The starting design was an 87-residue minibinder directed at the protein ApaG from Shewanella.

Target sequence: MSFPIDSIKIKVESHFLAQQSSLLEGKYVFSYTVTIVNLSDINVTLKSRHWIITDANGAESQVKGPGVVGETPTIAPNNAYQYTSGTVFETPVGFMHGRYTMESGLGETFEASIPSFRLAMPGVMQ

Starting binder sequence: MSKKRKKKVIIEAQIDSDEPPSEEEKKFIKNIFKGMLSQYIKEHGDFSDEEKKEIFEQLDKAIEEQFKKGPSKDGQLDLRVLVLLLQ

A model of the two together, with the target as the first chain:
């Protein structure tokens, strides 16, 4: 039986870092905190990540890499893994989405989708 | 006397760079990491002044260590700060 991928819940919370941003230089800095919850009864290990990042001008970039920067954490049943990272846009609004490649404790490799979320400087509509 | 519990704070970033960062870029990167850590502390709200000082000191050391290593073959600087605090 395939690993129940929907037992992996991913939540992302983002914040605009005004003190680190420079509107004059067109640098809009955000932090985002990812929480990955394993609701299955099997260990899962985060093997790699793939982020797709789009600014308000439609410019797209990608971030790919093994694990979460330097580690491949294993998340036990009913536990969570949380980390904070950052990104810099050239526009005051942008979007991120992506996927994690994971491996179950039984050796099955699968992908968990990261839902699209908006990053915006306060007061920007859309 | 009870055993103190550890807090774990994970701050990480991957920065695309074809070359080692300039001193200006290093300053900007450090400022971003400090902002990310400050926001994390604000959201989780239970750090003492001494814990904050220790976390920021560990952040500074981790960033400097990564700058000394330089970018990977793929032109990326990978920074990860793991802080273990006694409570």
């Amino acid at each position: 039986m395939s690993f129940p991928i929907d037992s992996i819940k991913i939540k992302v919370e983002s914040h605009f870092l005004a003190q680190q941003s420079s509107l004059l230089e067109g640098k809009y800095v955000f932090s985002y905190t990812v929480t990955i919850v394993n609701l299955s009864d099997i260990n899962v290990t985060l093997k790699s990540r793939h982020w797709i990042i789009t600014d308000a001008n439609g410019a797209e970039s990608q971030v790919k890499g093994p694990g979460v920067v330097g580690e491949t954490p294993t998340i036990a049943p009913n536990n969570a893994y949380q980390y904070t990272s950052g990104t810099v846009f050239e526009t005051p609004v942008g979007f991120m989405h992506g996927r994690y490649t994971m491996e179950s404790g039984l050796g099955e490799t699968f992908e968990a989708s990261i839902p699209s979320f908006r990053l915006a400087m306060p007061g920007v509509m859309q | 006397m009870s055993k103190k519990r550890k807090k774990k704070v994970i701050i990480e970033a991957q920065i695309d760079s074809d070359e080692p960062p300039s001193e200006e870029e290093k300053k900007f990167i450090k400022n971003i990491f400090k902002g990310m850590l400050s926001q994390y502390i604000k959201e989780h709200g239970d750090f003492s002044d001494e814990e904050k000082k220790e976390i920021f000191e560990q952040l500074d050391k981790a960033i400097e260590e990564q700058f000394k290593k330089g970018p990977s073959k793929d032109g990326q600087l990978d920074l990860r700060v793991l802080v273990l605090l006694l409570q």

All structures and binding outcomes described here came from computational predictions rather than measurements.

The binder's first strand paired with a target strand through backbone hydrogen bonds from I10 and E12 to target T84, while binder Q14 hydrogen-bonded to target R49 and K64. Along the first helix, F28, I32 and M36 rested against target K27, V29 and S31/S85, respectively, and Q39 and E43 met target H15. From the second strand, R80 reached the target loop at V69.

## Mutant 1: I10K

The I10K edit was predicted to impair binding. In the first strand, I10 had lain against target Y81 and Y83, but the lysine mutant could not be placed confidently, leaving no contacts to explain the loss. The starting design remained the current lead.

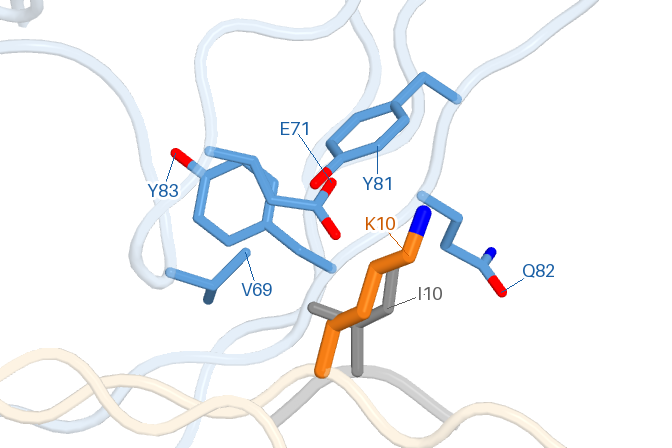
I10K is shown near target V69, Y81 and Y83, with the old side chain gray, the new one orange and target residues blue. In every panel, a dashed line is a polar contact in that particular model; some don't hold up in repeat predictions, and the text doesn't count them.

## Mutant 2: I10V

The binder with I10V roughly matched the current lead in predicted binding and was not retained. Valine kept the backbone pairing with target T84 and the contact with Y83, while exchanging target Y81 for V69. A smaller branched side chain apparently served about as well.

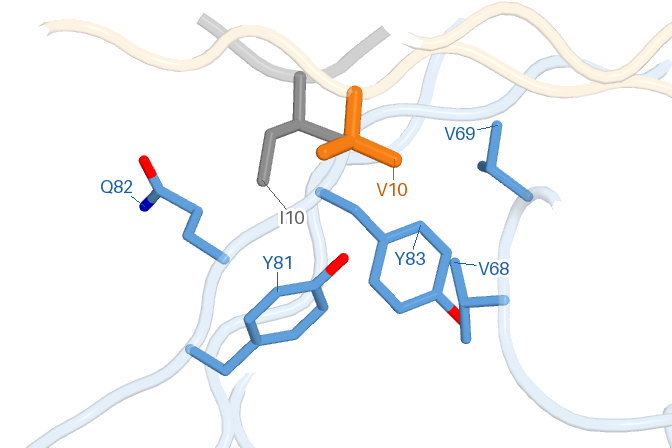
I10V is shown with target V69, Y81 and Y83.

## Mutant 3: R80H

R80H left predicted binding essentially as it was. Histidine preserved the second strand's contact with target V69. Elsewhere, binder F28 gained contact with target V29, and binder Y40 with target T33 and Q82, but these additions brought no evident advantage, and the current lead stood.

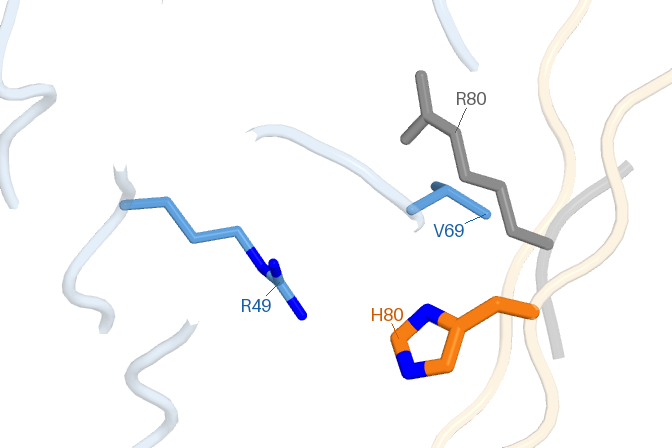
R80H is shown near target R49 and V69, with the old binder superimposed on the new pose.

## Mutant 4: A13L

In computed binding, the A13L mutant was improved, and it became the current lead. Alanine in the first strand had only grazed target S85, whereas leucine settled against target G86. Glycine leaves backbone surface exposed, and the larger side chain plausibly covered it. Binder E12 also gained packing and a hydrogen bond with target S85.

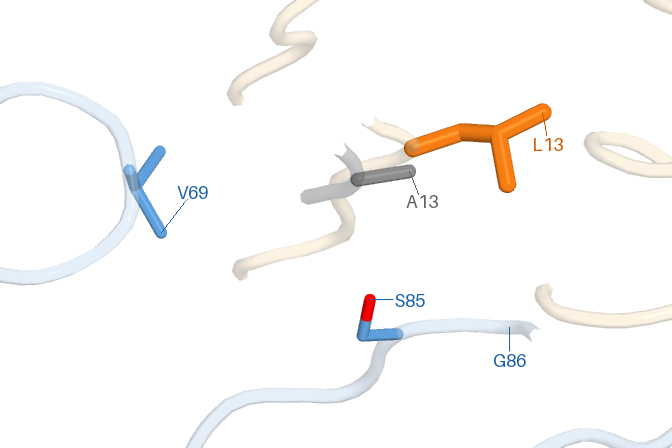
A13L is shown with target V69, S85 and G86.

## Mutant 5: R80N

Compared with the current lead, R80N gave weaker predicted binding and was set aside. Asparagine kept the contact with target V69 and added a hydrogen bond to the backbone of target G70, so the contacts did not account for the decline.

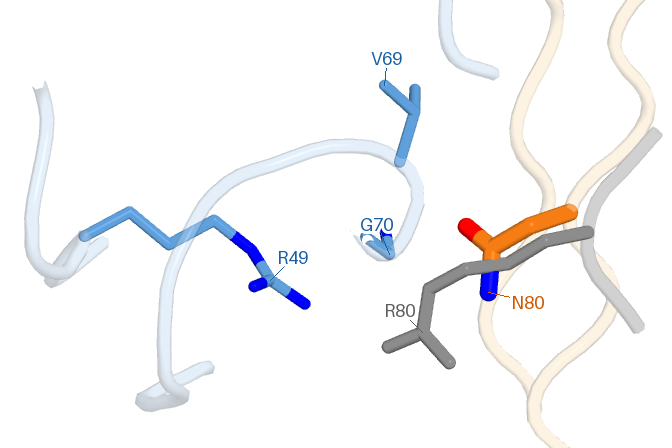
R80N is shown beside target R49, V69 and G70.

## Mutant 6: I32N

In the model, I32N rendered the binder far less adherent to the target and was discarded. Isoleucine in the first helix had rested on target V29, and no reliable binding arrangement emerged with asparagine. A polar amide was probably a poor partner for this nonpolar patch and may also have weakened the helix.

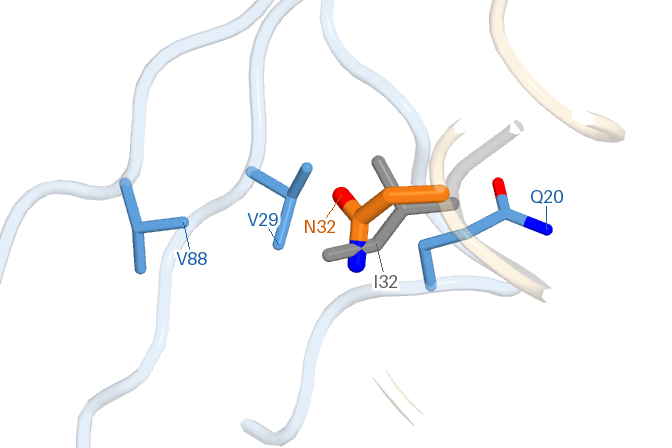
I32N is shown with target Q20, V29 and V88.

## Mutant 7: E43R

When E43R was modeled, it appeared to impair binding severely and was not kept. The helix residue E43 had packed against and hydrogen-bonded to target H15, close to the like charge of target E13. Although arginine could in principle have relieved that repulsion, the mutant's placement was uncertain. The fit against H15 may have mattered more than the neighboring charge.

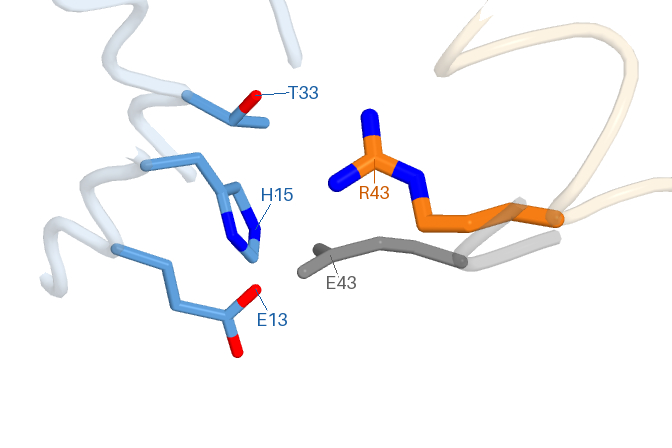
E43R is shown near target E13, H15 and T33.

## Mutant 8: R80E

The binder with R80E was predicted to outbind the current lead and replaced it, carrying A13L forward. Glutamate retained contact with target V69 and hydrogen-bonded to the target G70 backbone, while binder F28 gained contact with target V29. Asparagine had made the same bond, and the histidine mutant the same F28 contact, without benefit. A negative charge near target R49 was therefore a possible explanation.

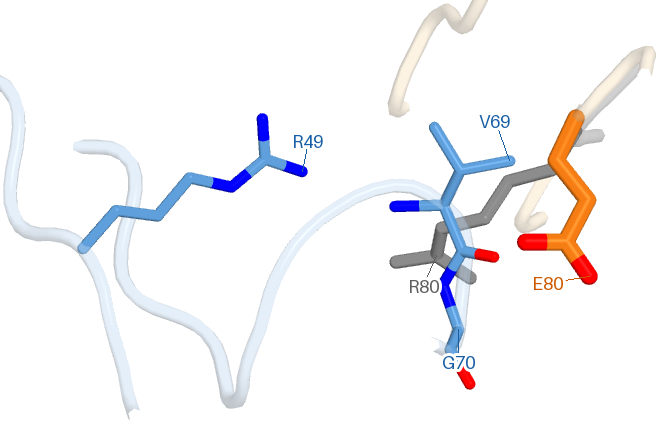
R80E is shown with target R49, V69 and G70.

## Mutant 9: I10K

On the updated background, I10K reduced predicted binding and was rejected. Lysine preserved the contacts with target V69, Y81, Y83 and T84. However, binder E12 lost its salt bridge to target R49 and rearranged its hydrogen bonds, and binder E43 ceased packing against target H15. The cost may thus have arisen away from the edited site.

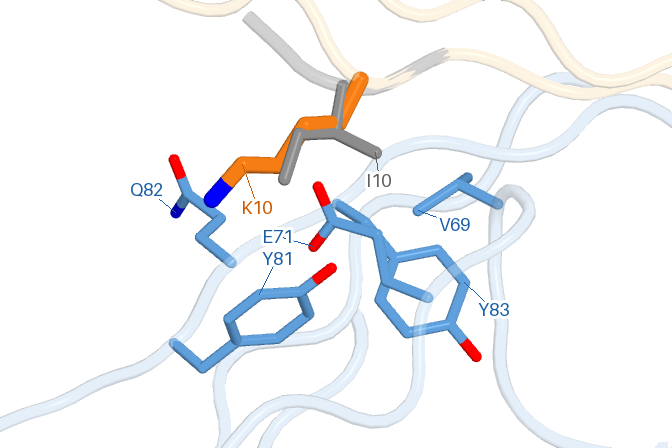
I10K is shown among target V69, E71, Y81 and Y83.

## Mutant 10: E12D

Predicted binding of the E12D mutant was greatly impaired, so glutamate was kept. Aspartate maintained the salt bridge to target R49 and added backbone pairing with target G86, but lost the packing on target V69 and the side-chain hydrogen bond to target S85. This first-strand position seemed to need the reach of glutamate, since conserving the charge was not enough.

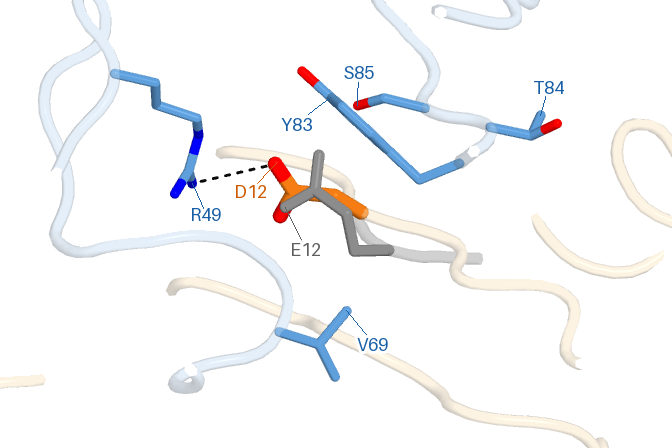
E12D is shown with target R49, V69, T84 and S85.

## Mutant 11: G35L

Relative to the current lead, G35L was computed to bind far worse and was dropped. Glycine in the first helix had made only glancing contact with target L17 and Q20, and the leucine mutant yielded no dependable complex. The helix may have passed too close to the target here to admit a bulky side chain.

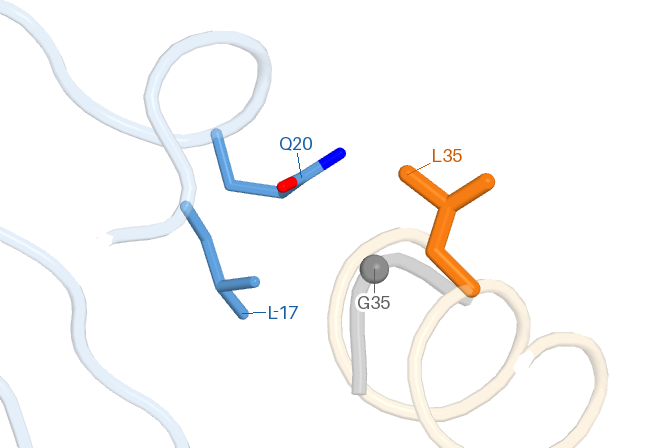
G35L is shown beside target L17 and Q20.

## Mutant 12: V81M

V81M made the binder's predicted hold on the target much weaker and was not adopted. Valine in the second strand had just brushed target V69. Methionine made no persistent target contact, although binder E12 gained backbone pairing with target G86. These small shifts did not explain so large a loss, which might have reflected valine's role in supporting the binder's own sheet.

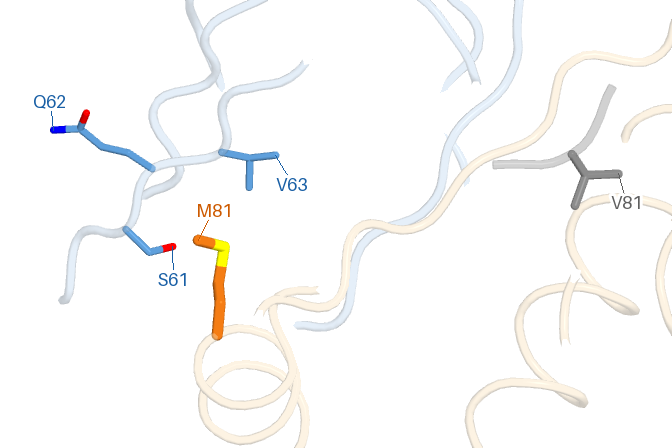
V81M is shown with target S61, Q62 and V63, with the old binder overlaid on the new pose.

## Mutant 13: N31S+E80N+L86P

Modeled together, N31S+E80N+L86P appeared to impair binding, and the current lead was unchanged. Binder N31 had scarcely reached target Q19 and Q20, whereas S31 formed a backbone hydrogen bond to Q20. Binder N80 kept the contact with target V69 but lost the bond to G70, and binder position 86 had no lasting target contact before or after.

In the first strand, I11 and E12 gained contacts with target T84 and G86, respectively, but I10 lost its packing on target Y81 and Y83. Proline may have distorted the binder's sheet, although no single edit could be blamed.

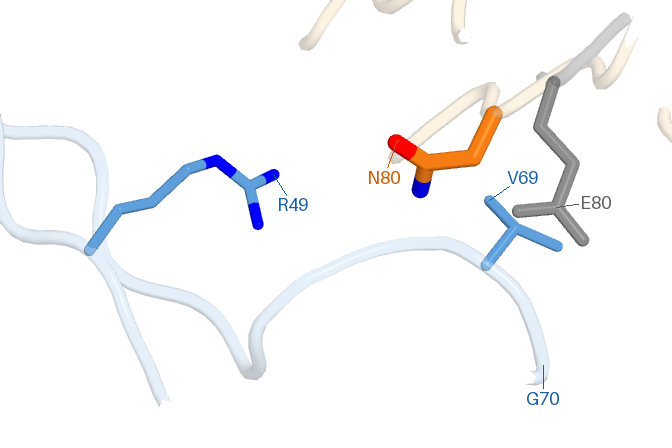
E80N is shown with target R49, V69 and G70.

## Mutant 14: E43H

The binder with E43H underperformed the current lead in predicted binding and was set aside. Histidine still lay against target H15 but no longer hydrogen-bonded to it. Together with E43R, this suggested that glutamate's hydrogen bond outweighed any repulsion from target E13.

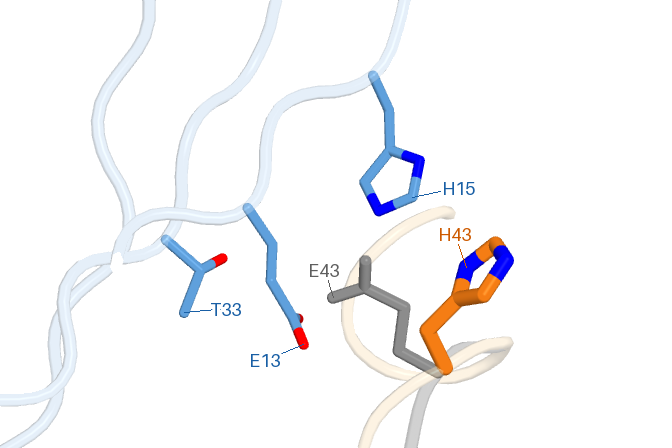
E43H is shown beside target E13, H15 and T33.

## Mutant 15: I10K+S17A+E80N

I10K+S17A+E80N boosted predicted binding, and all three edits entered the current lead. Binder K10 retained isoleucine's contacts, presumably using its aliphatic stem against the target tyrosines. Binder N80 kept glutamate's contacts and also packed against target G70, while binder loop position 17 had no stable target contact as either residue. Binder E12 gained a hydrogen bond to the target V69 backbone, and binder M36 lost contact with target S31.

K10 and N80 had each been unfavorable separately, and S17A was never tested alone, so the gain could be assigned only to the combination.

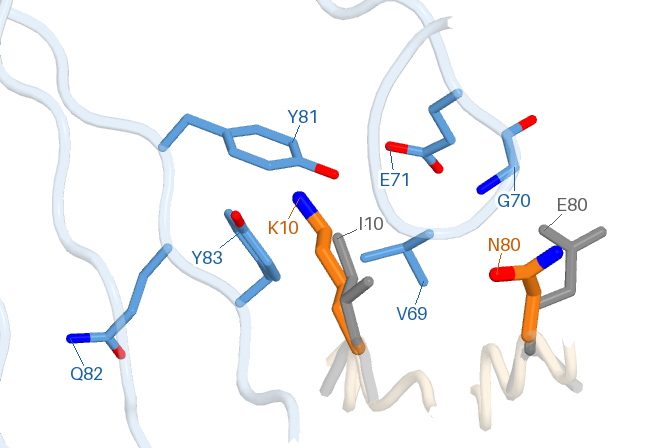
I10K and E80N are shown with target V69, G70, Y81 and Y83.

## Mutant 16: I11L

In terms of expected binding, the I11L mutant was improved and became the current lead. Isoleucine in the first strand had only skimmed target V69 and T84, whereas leucine packed against T84. Its different branching probably allowed a closer fit, offsetting a lost hydrogen bond between binder H44 and target Q82.

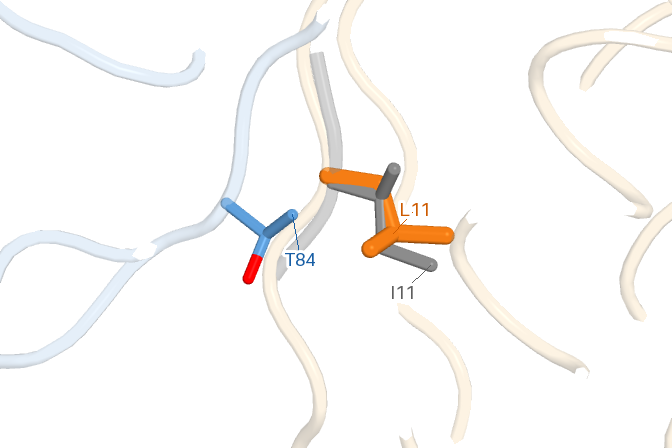
I11L is shown against target T84.

## Final design and target preferences

The best design carried I10K+I11L+A13L+S17A+R80N relative to the start. It was predicted to bind far better than the starting design, with a confidently modeled interface.

Final binder sequence: MSKKRKKKVKLELQIDADEPPSEEEKKFIKNIFKGMLSQYIKEHGDFSDEEKKEIFEQLDKAIEEQFKKGPSKDGQLDLNVLVLLLQ

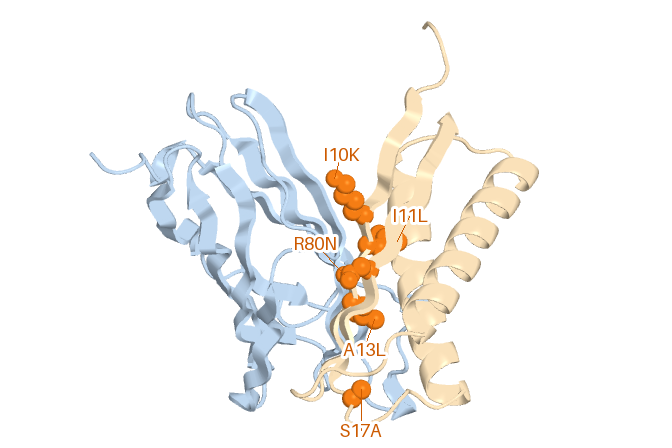
The final complex is shown with the target pale blue, the binder pale orange and side chains that differ from the start as orange spheres.

The predictions favored a first strand paired with target T84, with leucines at binder positions 11 and 13 covering target T84 and G86. Between them, glutamate at position 12 reached target R49, V69 and S85. In the final model, binder Q14 also contacted target V63 and K64, and binder D78 formed another salt bridge to R49.

Along the helix, the favored design placed nonpolar F28, I32 and M36 on the target sheet, kept glycine at position 35, and offered Q39 and E43 as hydrogen-bond partners to target H15. Binder positions 10 and 80 depended on context. Single edits favored isoleucine or valine at 10 and glutamate at 80, whereas lysine and asparagine were preferred only together and alongside S17A.

The predictions argued against shortening binder E12 to aspartate, placing a polar amide at 32, adding bulk at 35, replacing E43 with arginine or histidine, and exchanging V81 for methionine.